# Stepwise changes to a minibinder against Strongyloidea ribonuclease H

The target is ribonuclease H from Strongyloidea.

Target sequence: MYVIILKAGYGVYWGSGHTDNTCGPVHGAATNNRGELLAVDVALKQAINKQMGCIIVRTDSQLLMKSMDTYMDTWKRNSWKTSTGGDVKNQDLLRSIDESSRRIHVKFEYVPGHSGDVGNDAADELARRGAQMYRSNGS

Starting binder sequence: QSPAEELRQDIRDAAAYVKRRARGYSPAERRAMYIDNAEQLRDAPDAMGVILSDAEVARIVRRIERIDNGLD

Backbone model:
């Protein structure tokens, strides 16, 4: 049996020069969706640790938006099963995000890709840097 | 308009996201992401009983890859 670990990174951008700007590798089933979910999970935990009242999460991932706005309630009701009876992917991160959302007010806002949004571009660069850490010799 | 067309559009949108975010990945890694996204969307609660076979997923992904190669 072969286990394939895919490379992925995540990025969290708060603003230019912000000390909480963070990047890193994505572990497990390293997909683009997992990278987005890990960035959200990291950002929520940073905000809770700093005792922030609310945050706005901006993303260009439509699947993330659907997961938070539409699918979450169904998954919680059906014990995190897909329509075919399999386990919902990334439910470790999805459950963690749901838990955090009960402790801090989170608003999700969609940003179209290729819109020239400086923050979205900066988060994308951090995620690419995080993906390089997956292969990094600087362990 | 139709549920099947909405699912196919969602798959194309997820592929566009991969193209923006996965420039450092190999073509094989990107293909795996295109397939993973298509499968998740096919299995999602709002797919409304739309049937999209593995062969149809592969066809959609091959078309995405042709466009991806032409844009790289």
């Amino acid at each position: 049996m072969y286990v394939i670990i895919l490379k992925a990174g995540y990025g969290v951008y708060w603003g230019s020069g912000h000390t909480d700007n963070t990047c890193g590798p994505v572990h497990g089933a390293a997909t683009n969706n997992r990278g987005e979910l890990l960035a959200v999970d990291v950002a929520l935990k940073q905000a809770i640790n700093k005792q922030m009242g609310c945050i706005i999460v901006r993303t260009d991932s439509q699947l993330l938006m659907k997961s938070m706005d539409t699918y979450m309630d169904t998954w919680k009701r059906n014990s995190w099963k897909t329509s075919t009876g399999g386990d919902v992917k990334n439910q470790d991160l999805l459950r963690s995000i749901d838990e955090s959302s009960r402790r801090i007010h989170v608003k999700f806002e969609y940003v179209p890709g290729h819109s020239g949004d400086v923050g979205n571009d900066a988060a994308d660069e951090l995620a690419r840097r995080g993906a390089q850490m997956y292969r990094s010799n600087g362990s | 308009q139709s549920p099947a067309e909405e699912l196919r559009q969602d798959i194309r949108d997820a592929a566009a996201y991969v193209k923006r975010r996965a420039r450092g990945y190999s073509p094989a890694e990107r293909r795996a992401m295109y397939i993973d996204n298509a499968e998740q969307l096919r299995d999602a609660p709002d797919a409304m009983g739309v049937i999209l076979s593995d062969a149809e997923v592969a066809r959609i992904v091959r078309r995405i890859e042709r466009i991806d190669n032409g844009l790289d």

All structures and outcomes below are computed predictions, plausible but not checked by measurement.

## 1. Ala44Gly + Ile51Val

Binder Ala44, in helix 2, rests against target Tyr71, while Ile51 lies in a binder loop without lasting target contact. With glycine and valine in their places, the design ranks far better and becomes the running best.

Gly44 only grazes target Tyr71 and Trp75, and Val51 brushes target Ser83 and Thr84. The pose shifts: binder Met33 meets target Asn32, and binder Asp43 lies against target Trp75, hydrogen-bonding to it through its own backbone. Some contacts go, including the salt bridge from binder Asp36 to target Lys89. Smaller side chains may let the binder settle differently, though neither change can be credited alone.

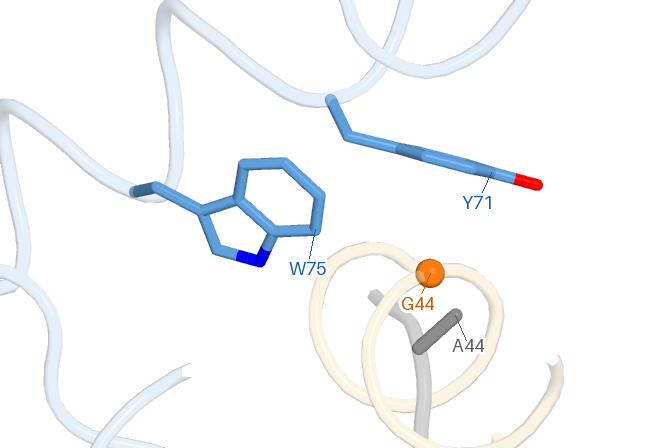
Ala44Gly beside target Tyr71 and Trp75, with the old side chain gray, the new one orange and target residues blue. In every panel, a dashed line is a polar contact in that particular model; the description keeps to bonds found in a majority of the models.

## 2. Tyr17Leu + Glu29Tyr

In binder helix 1, Tyr17 contacts target Asn32, Glu36 and Ser61 and hydrogen-bonds to Glu36. In helix 2, Glu29 forms a salt bridge with target Lys7. Changing both is predicted to weaken binding greatly.

The variant cannot be placed reliably on the target. Leucine lacks the hydroxyl of tyrosine, and tyrosine lacks the charge of glutamate, so either polar loss could be responsible.

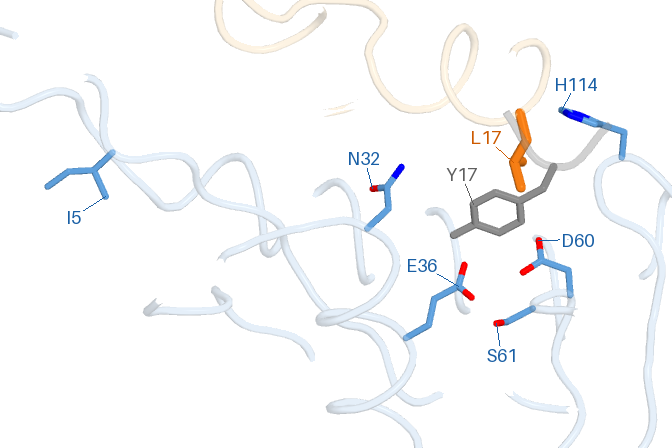
Tyr17Leu with target Asn32, Glu36, Asp60 and Ser61.

## 3. Arg23Gln + Asp36Asn

Binder Arg23, in a loop, makes glancing contact with target Arg128. Binder Asp36, in helix 2, sits against target Thr31 and hydrogen-bonds to Asn33. The variant carrying both amides is far inferior by the score.

No dependable binding mode emerges. Asparagine keeps the shape of aspartate but turns an acceptor into a donor, which may disturb the bond to target Asn33. The change at binder position 23 could also contribute.

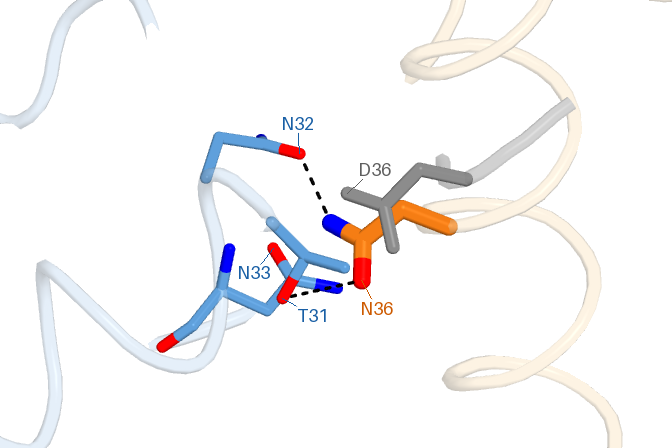
Asp36Asn near target Thr31, Asn32 and Asn33.

## 4. Arg21Asn + Met33Leu

From binder helix 1, Arg21 touches target Ile4 and forms salt bridges with Glu36 and Asp60. Binder Met33, in helix 2, leans on target Asn32. The pair of changes ranks far worse.

The placement of the binder becomes uncertain. Asparagine has neither the reach nor the charge to pair with the target's acids, a plausible cause, although the branched leucine may also fit poorly.

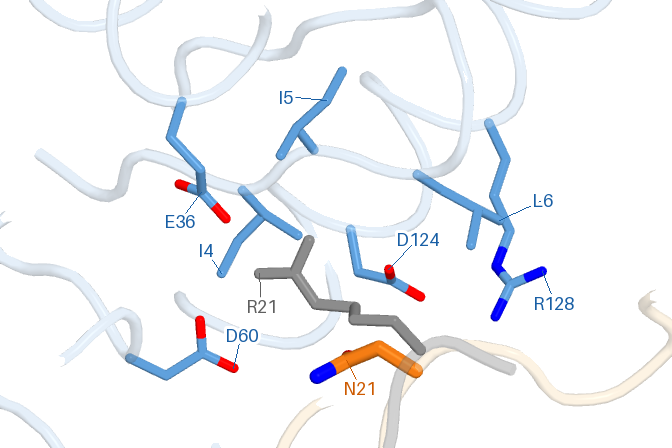
Arg21Asn, with the variant laid onto the earlier design's pose, near target Ile4, Glu36, Asp60 and Asp124.

## 5. Asn37Glu + Ala47Pro

Both positions lie in binder helix 2, where Asn37 hydrogen-bonds to target Asn33 and Ala47 nestles against target Thr74 and Trp75. Together the changes are expected to hurt badly.

Glu37 keeps the hydrogen bond, but Pro47 merely skims target Ser83. Binder Asp43 trades target Trp75 for Thr82 and Lys89, and binder Arg21 loses its salt bridge to target Glu36. Proline may distort the end of the helix, while the added acid may be unwelcome near that target glutamate.

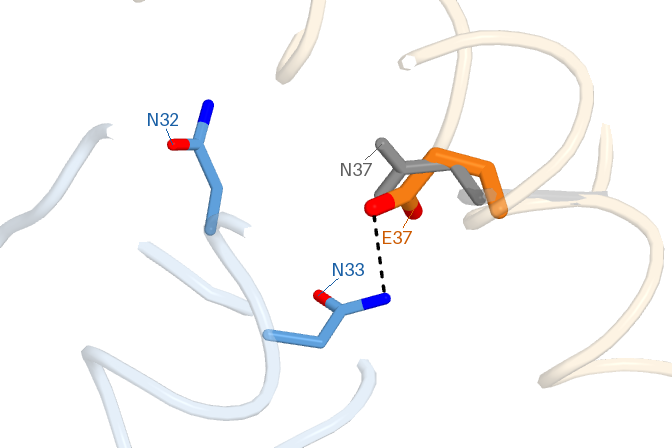
Asn37Glu beside target Asn32 and Asn33.

## 6. Ala22Gly + Asn69Leu

Neither Ala22, at the end of binder helix 1, nor Asn69, in helix 3, keeps contact with the target. The two changes are predicted to be beneficial, and both enter the running best.

The new residues also stay clear of the target. Elsewhere, the backbone of binder Arg23 gains a hydrogen bond to target Arg128 and binder Ala47 reaches target Tyr71, while the salt bridge from binder Glu29 to target Lys7 disappears. Glycine may ease the turn out of helix 1 and leucine may stabilize helix 3, but their effects are not separated.

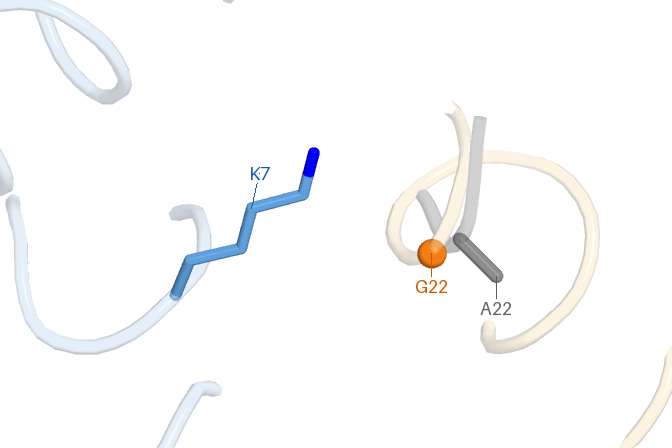
Ala22Gly with target Lys7.

## 7. Arg20Thr + Asp43Val

Binder Arg20, in helix 1, forms a salt bridge with target Asp60, hydrogen-bonds to its backbone and lies along Gly113 and His114. Binder Asp43, in helix 2, contacts target Trp75 and Val88 and holds Lys89 through a salt bridge and a hydrogen bond. Replacing both is predicted to be strongly deleterious.

Thr20 still touches target Gly113 and His114, and Val43 touches target Trp75, Val88 and Lys89. The polar bonds are gone, however, which suggests that simple contact cannot replace charge pairing at one or both sites.

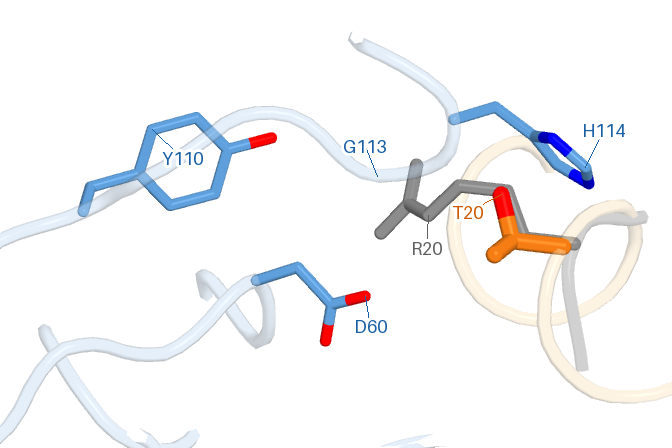
Arg20Thr among target Asp60, Gly113 and His114.

## 8. Ala47Pro

Binder Ala47 now fits against target Tyr71, Thr74 and Trp75. Proline, introduced here on its own, ranks far worse.

Pro47 leaves the target surface. Binder Pro45 moves onto target Tyr71 and Thr74, and binder Asp46 loses its hold on target Thr82 and Ser83. The rigid ring, which removes a backbone NH, probably reshapes this stretch. It could therefore account for much of the loss in step 5.

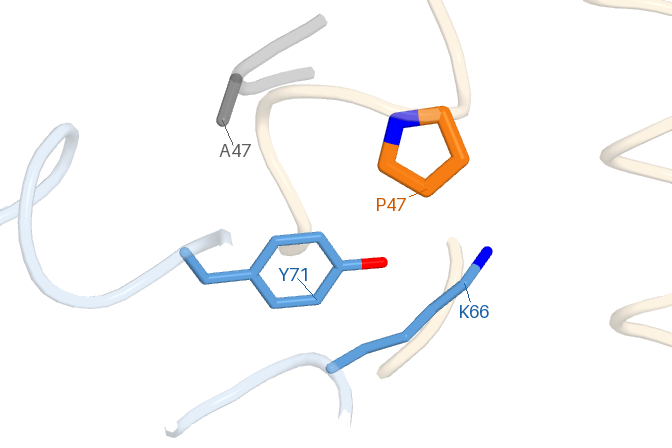
Ala47Pro, with the old binder laid onto the new pose, near target Lys66 and Tyr71.

## 9. Asn37Gln + Met48Trp

In binder helix 2, Asn37 hydrogen-bonds to target Asn33, and Met48 lies across target Thr70 and Tyr71. With both side chains enlarged, the design is inferior by the score.

Gln37 preserves the bond, and binder Asp36 adds contact with target Asn33. Trp48 keeps target Tyr71 but loses Thr70. A rigid indole may follow this surface less well than flexible methionine, though the longer amide could share the blame.

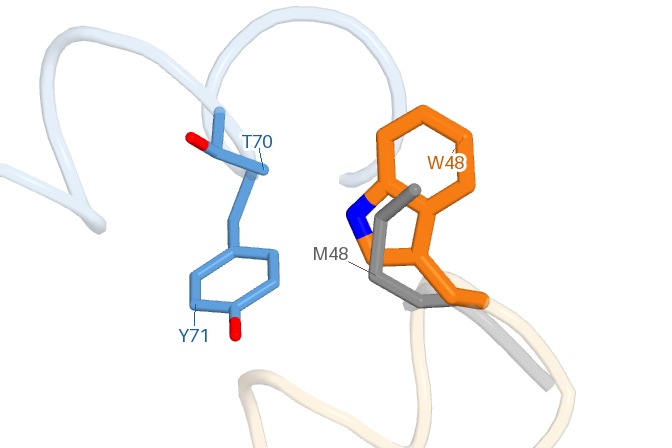
Met48Trp beside target Thr70 and Tyr71.

## 10. Gly22Leu

Binder Gly22 ends helix 1 without engaging the target. Leucine in its place is expected to hurt.

Leu22 makes no lasting contact either. Binder Asn37 gains a hydrogen bond to target Asn32, while binder Glu6 loses a salt bridge to target Lys66. The effect appears indirect, and would fit a turn that prefers the backbone freedom of glycine.

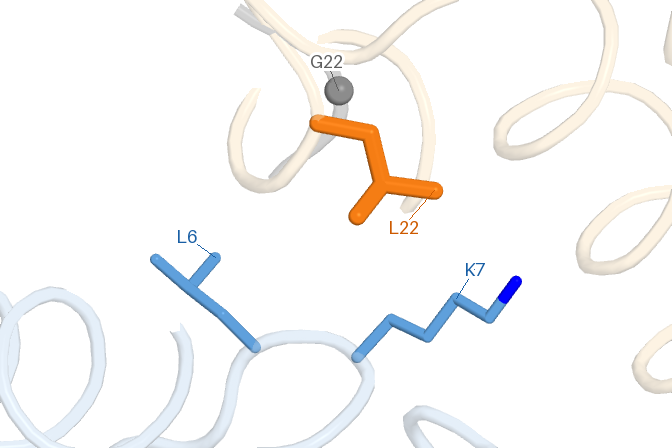
Gly22Leu with target Leu6 and Lys7.

## 11. Arg21Glu + Asp36Asn

In the running best, binder Arg21 pairs with target Asp60 and Asp124, and binder Asp36 contacts target Thr31 and Asn33. Altering the two charges is predicted to weaken binding sharply.

The model finds no convincing arrangement for the complex. Glu21 would face a cluster of target acids, so repulsion is likely. Asp36Asn also accompanied the large loss in step 3 and remains a suspect.

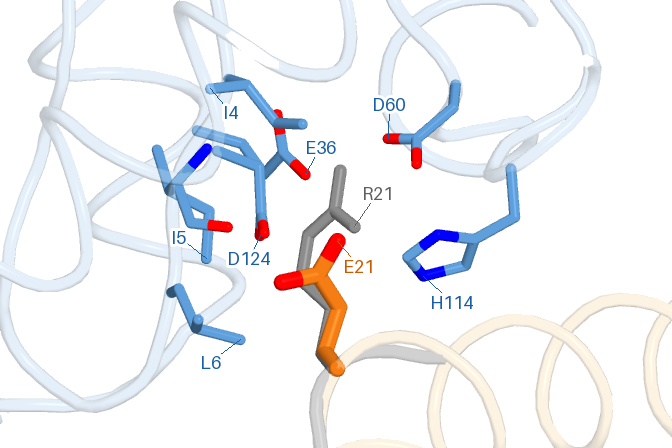
Arg21Glu, with the variant laid onto the earlier design's pose, near target Glu36, Asp60 and Asp124.

## 12. Arg42Lys + Ala47His

Binder Arg42, in helix 2, only brushes target Lys89, whereas binder Ala47 sits against target Tyr71, Thr74 and Trp75. This combination ranks worse.

Lys42 stays peripheral, near target Thr82, and His47 holds no stable contact. The neighboring binder residues Asp46 and Met48 lose target Thr82 and Thr70, respectively. Histidine is probably too large for the space alanine occupies, although it is not tested alone.

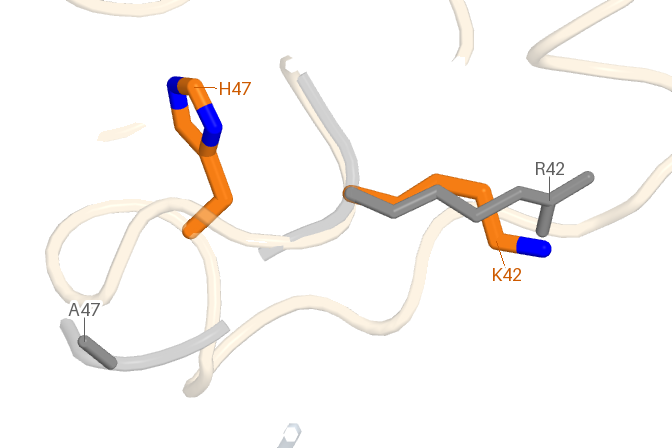
Ala47His and Arg42Lys, with the old binder laid onto the new pose and no target residue close enough to be drawn.

## 13. Glu6Ile + Tyr25Ser

Glu6, in binder helix 1, forms a salt bridge with target Lys66. Tyr25, in the loop after that helix, hydrogen-bonds to the backbone of target Lys7. The double change is predicted to be highly deleterious.

Neither new residue engages the target, and the bond from binder Arg23 to target Arg128 also goes. Isoleucine cannot pair with a charge, and serine is probably too short to put its hydroxyl where tyrosine does.

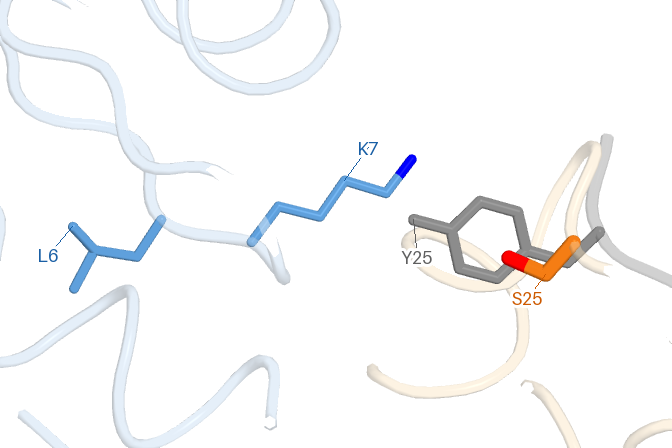
Tyr25Ser near target Leu6 and Lys7.

## 14. Arg20Phe + Asn37Arg

Binder Arg20 bonds to target Asp60 and lies against Gly113 and His114, while binder Asn37 hydrogen-bonds to target Asn33. By the score, the variant is much inferior.

Phe20 retains target Gly113 and His114 but releases Asp60. Arg37 keeps the bond to target Asn33, reaches Leu63 and forms a salt bridge with Glu36, yet binder Tyr17 loses target Asn32. The new salt bridge apparently does not compensate, and the long arginine may itself disturb its neighbors.

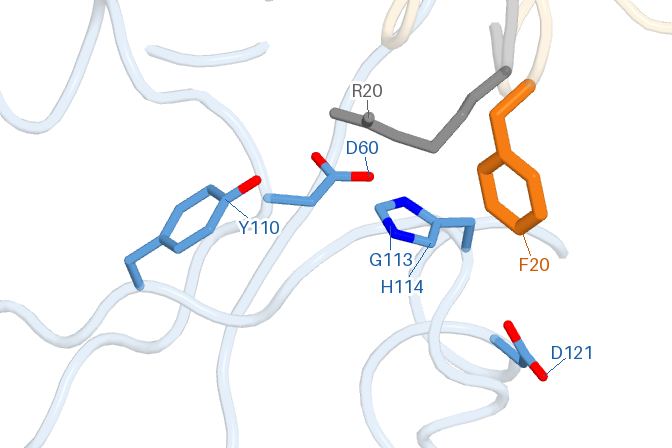
Arg20Phe among target Asp60, Tyr110, Gly113 and His114.

## 15. Pro45Phe

Binder Pro45, in helix 2, makes only marginal contact with target Tyr71. Phenylalanine here is predicted to strengthen binding, and it joins the running best.

Phe45 itself has no persistent target contact. Instead, the backbone of binder Ala47 gains a hydrogen bond to target Thr74, while that of binder Asp43 loses one to target Trp75. The benefit may come from relieving the constraint of proline on the backbone, but the contacts alone do not explain it.

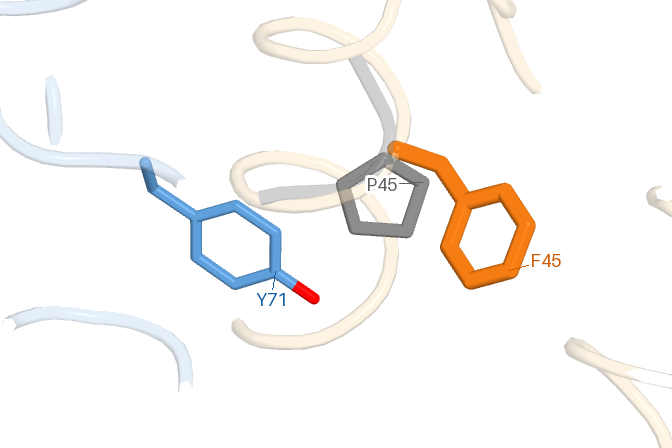
Pro45Phe with target Tyr71.

## 16. Tyr25Phe + Met48Phe

Binder Tyr25 hydrogen-bonds to the backbone of target Lys7, and binder Met48 covers target Thr70 and Tyr71. Phenylalanine at both positions ranks far worse.

Without the hydroxyl, Phe25 loses the bond and only grazes target Asn32 and Arg128. Phe48 keeps the partners of methionine, but binder Ala47 loses its new bond to target Thr74. Read with step 13, this suggests that position 25 needs both reach and a hydroxyl, though crowding at position 48 may add to the cost.

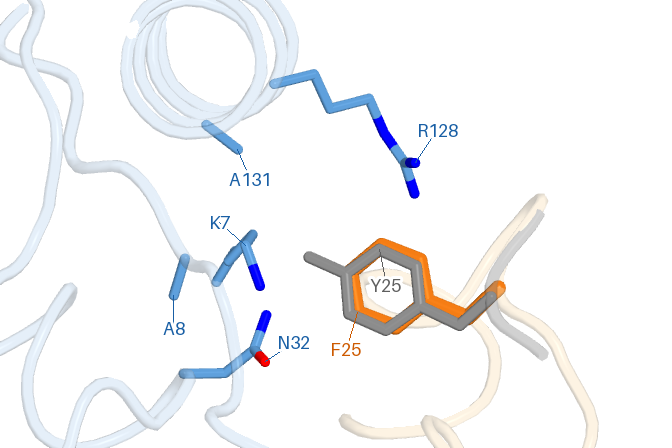
Tyr25Phe near target Lys7, Ala8, Asn32 and Arg128.

## 17. Arg20Thr + Asp36Gln

Binder Arg20 now adds a hydrogen bond from its backbone to target Arg128 to its contacts with Asp60, Gly113 and His114. Binder Asp36 still meets target Thr31 and Asn33. The changes are expected to hurt considerably.

Thr20 keeps only target Gly113 and His114, and Gln36 only target Thr31. Binder Asn37 also loses its bond to target Asn33. As in steps 7 and 14, the likely lesson is that shape contacts at position 20 do not suffice, here compounded by the lost bonds to Asn33.

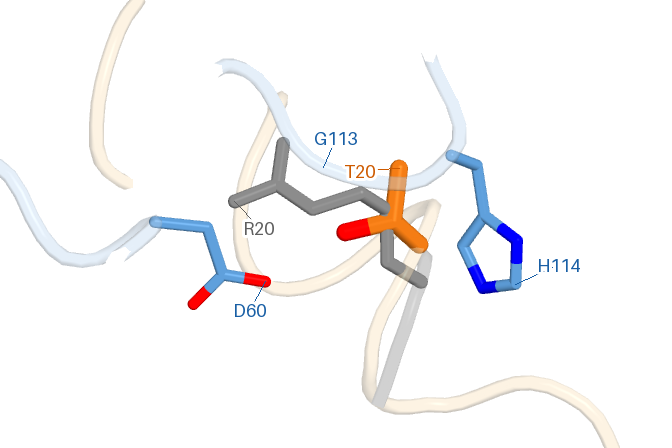
Arg20Thr beside target Asp60, Gly113 and His114.

## 18. Arg21Ser + Asp46Glu

Binder Arg21 now forms salt bridges with target Glu36 and Asp124. Binder Asp46, in helix 2, touches target Thr82 and hydrogen-bonds to both the side chain and backbone of Ser83. The variant is predicted to bind more weakly.

Ser21 gives up the salt bridges but contacts target Asn32, hydrogen-bonding through its own backbone. Glu46 keeps only the bond to the backbone of target Ser83, perhaps because it overreaches. The loss is milder than in steps 4 and 11, so removing Arg21 need not abolish the modelled pose.

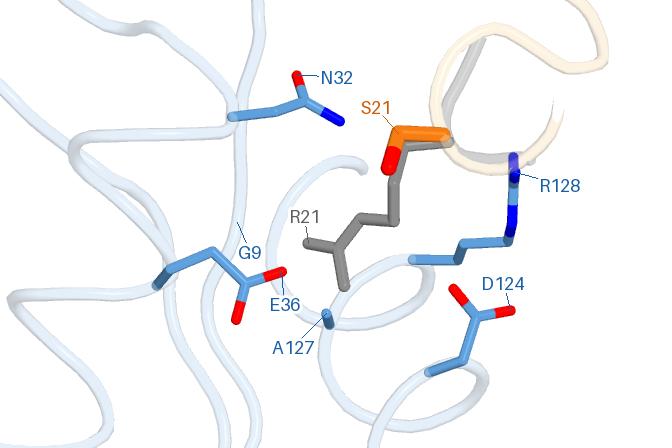
Arg21Ser with target Asn32, Glu36 and Asp124.

## 19. Ala47Met

Binder Ala47 lies against target Tyr71, Thr74 and Trp75, with its backbone bonded to Thr74. Methionine alone at this position ranks far worse.

Met47 still touches target Thr74 and Trp75 but loses Tyr71 and the hydrogen bond, and binder Met48 slips off target Thr70. Together with proline and histidine, this points to a tight site that tolerates neither extra bulk nor a constrained backbone.

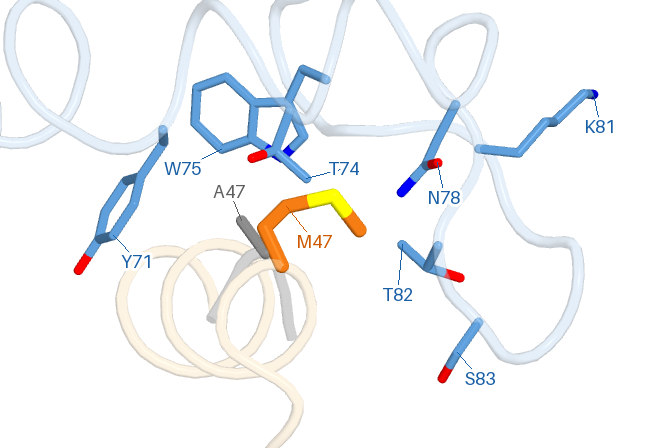
Ala47Met among target Tyr71, Thr74, Trp75 and Ser83.

## The final design and what the target favors

The best design overall is that of step 15, carrying Ala22Gly + Ala44Gly + Pro45Phe + Ile51Val + Asn69Leu. It ranks far better than the start, and its interface is predicted with confidence.

Final binder sequence: QSPAEELRQDIRDAAAYVKRRGRGYSPAERRAMYIDNAEQLRDGFDAMGVVLSDAEVARIVRRIERIDLGLD

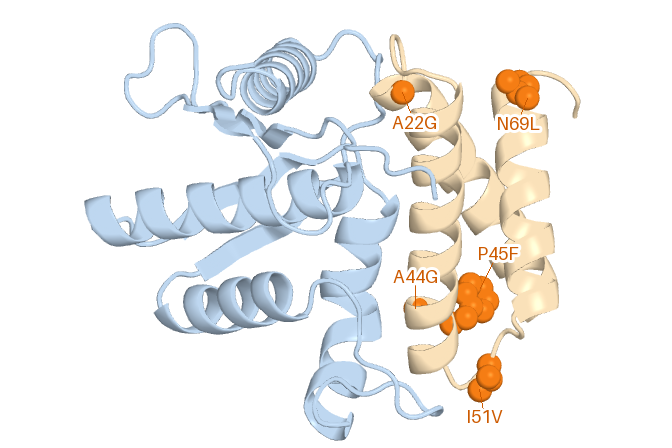
The whole final complex, with the target pale blue, the binder pale orange and side chains that differ from the start as orange spheres.

The predictions favor a binder that matches the target's charges and polar groups. On helix 1, Arg20 and Arg21 supply long, positive side chains for target Asp60, Glu36 and Asp124, and Tyr17 offers a ring and hydroxyl to target Asn32 and Glu36. Binder Glu6 and Asp10 pair with target Lys66, while the hydroxyl of loop residue Tyr25 reaches the backbone of target Lys7.

On helix 2, the favored residues are short and polar at Asp36 and Asn37, facing target Asn33, and at Asp46, facing target Ser83. Binder Glu39 and Asp43 provide acids for target Lys89. The target patch of Thr70, Tyr71, Thr74 and Trp75 appears to prefer a small Ala47 beside a flexible Met48. Most of these preferences come from paired changes or from contacts alone, and the one at position 47 is the best isolated.

None of the retained changes makes a substantial target contact, so the predicted gains probably come from how the binder presents its interface. The predictions favor glycine over leucine at position 22 and phenylalanine over proline at 45. They disfavor proline or bulk at 47 and, less certainly, aromatic rings at 48, an acid at 21, and removal of the charges and hydroxyls that bond to the target.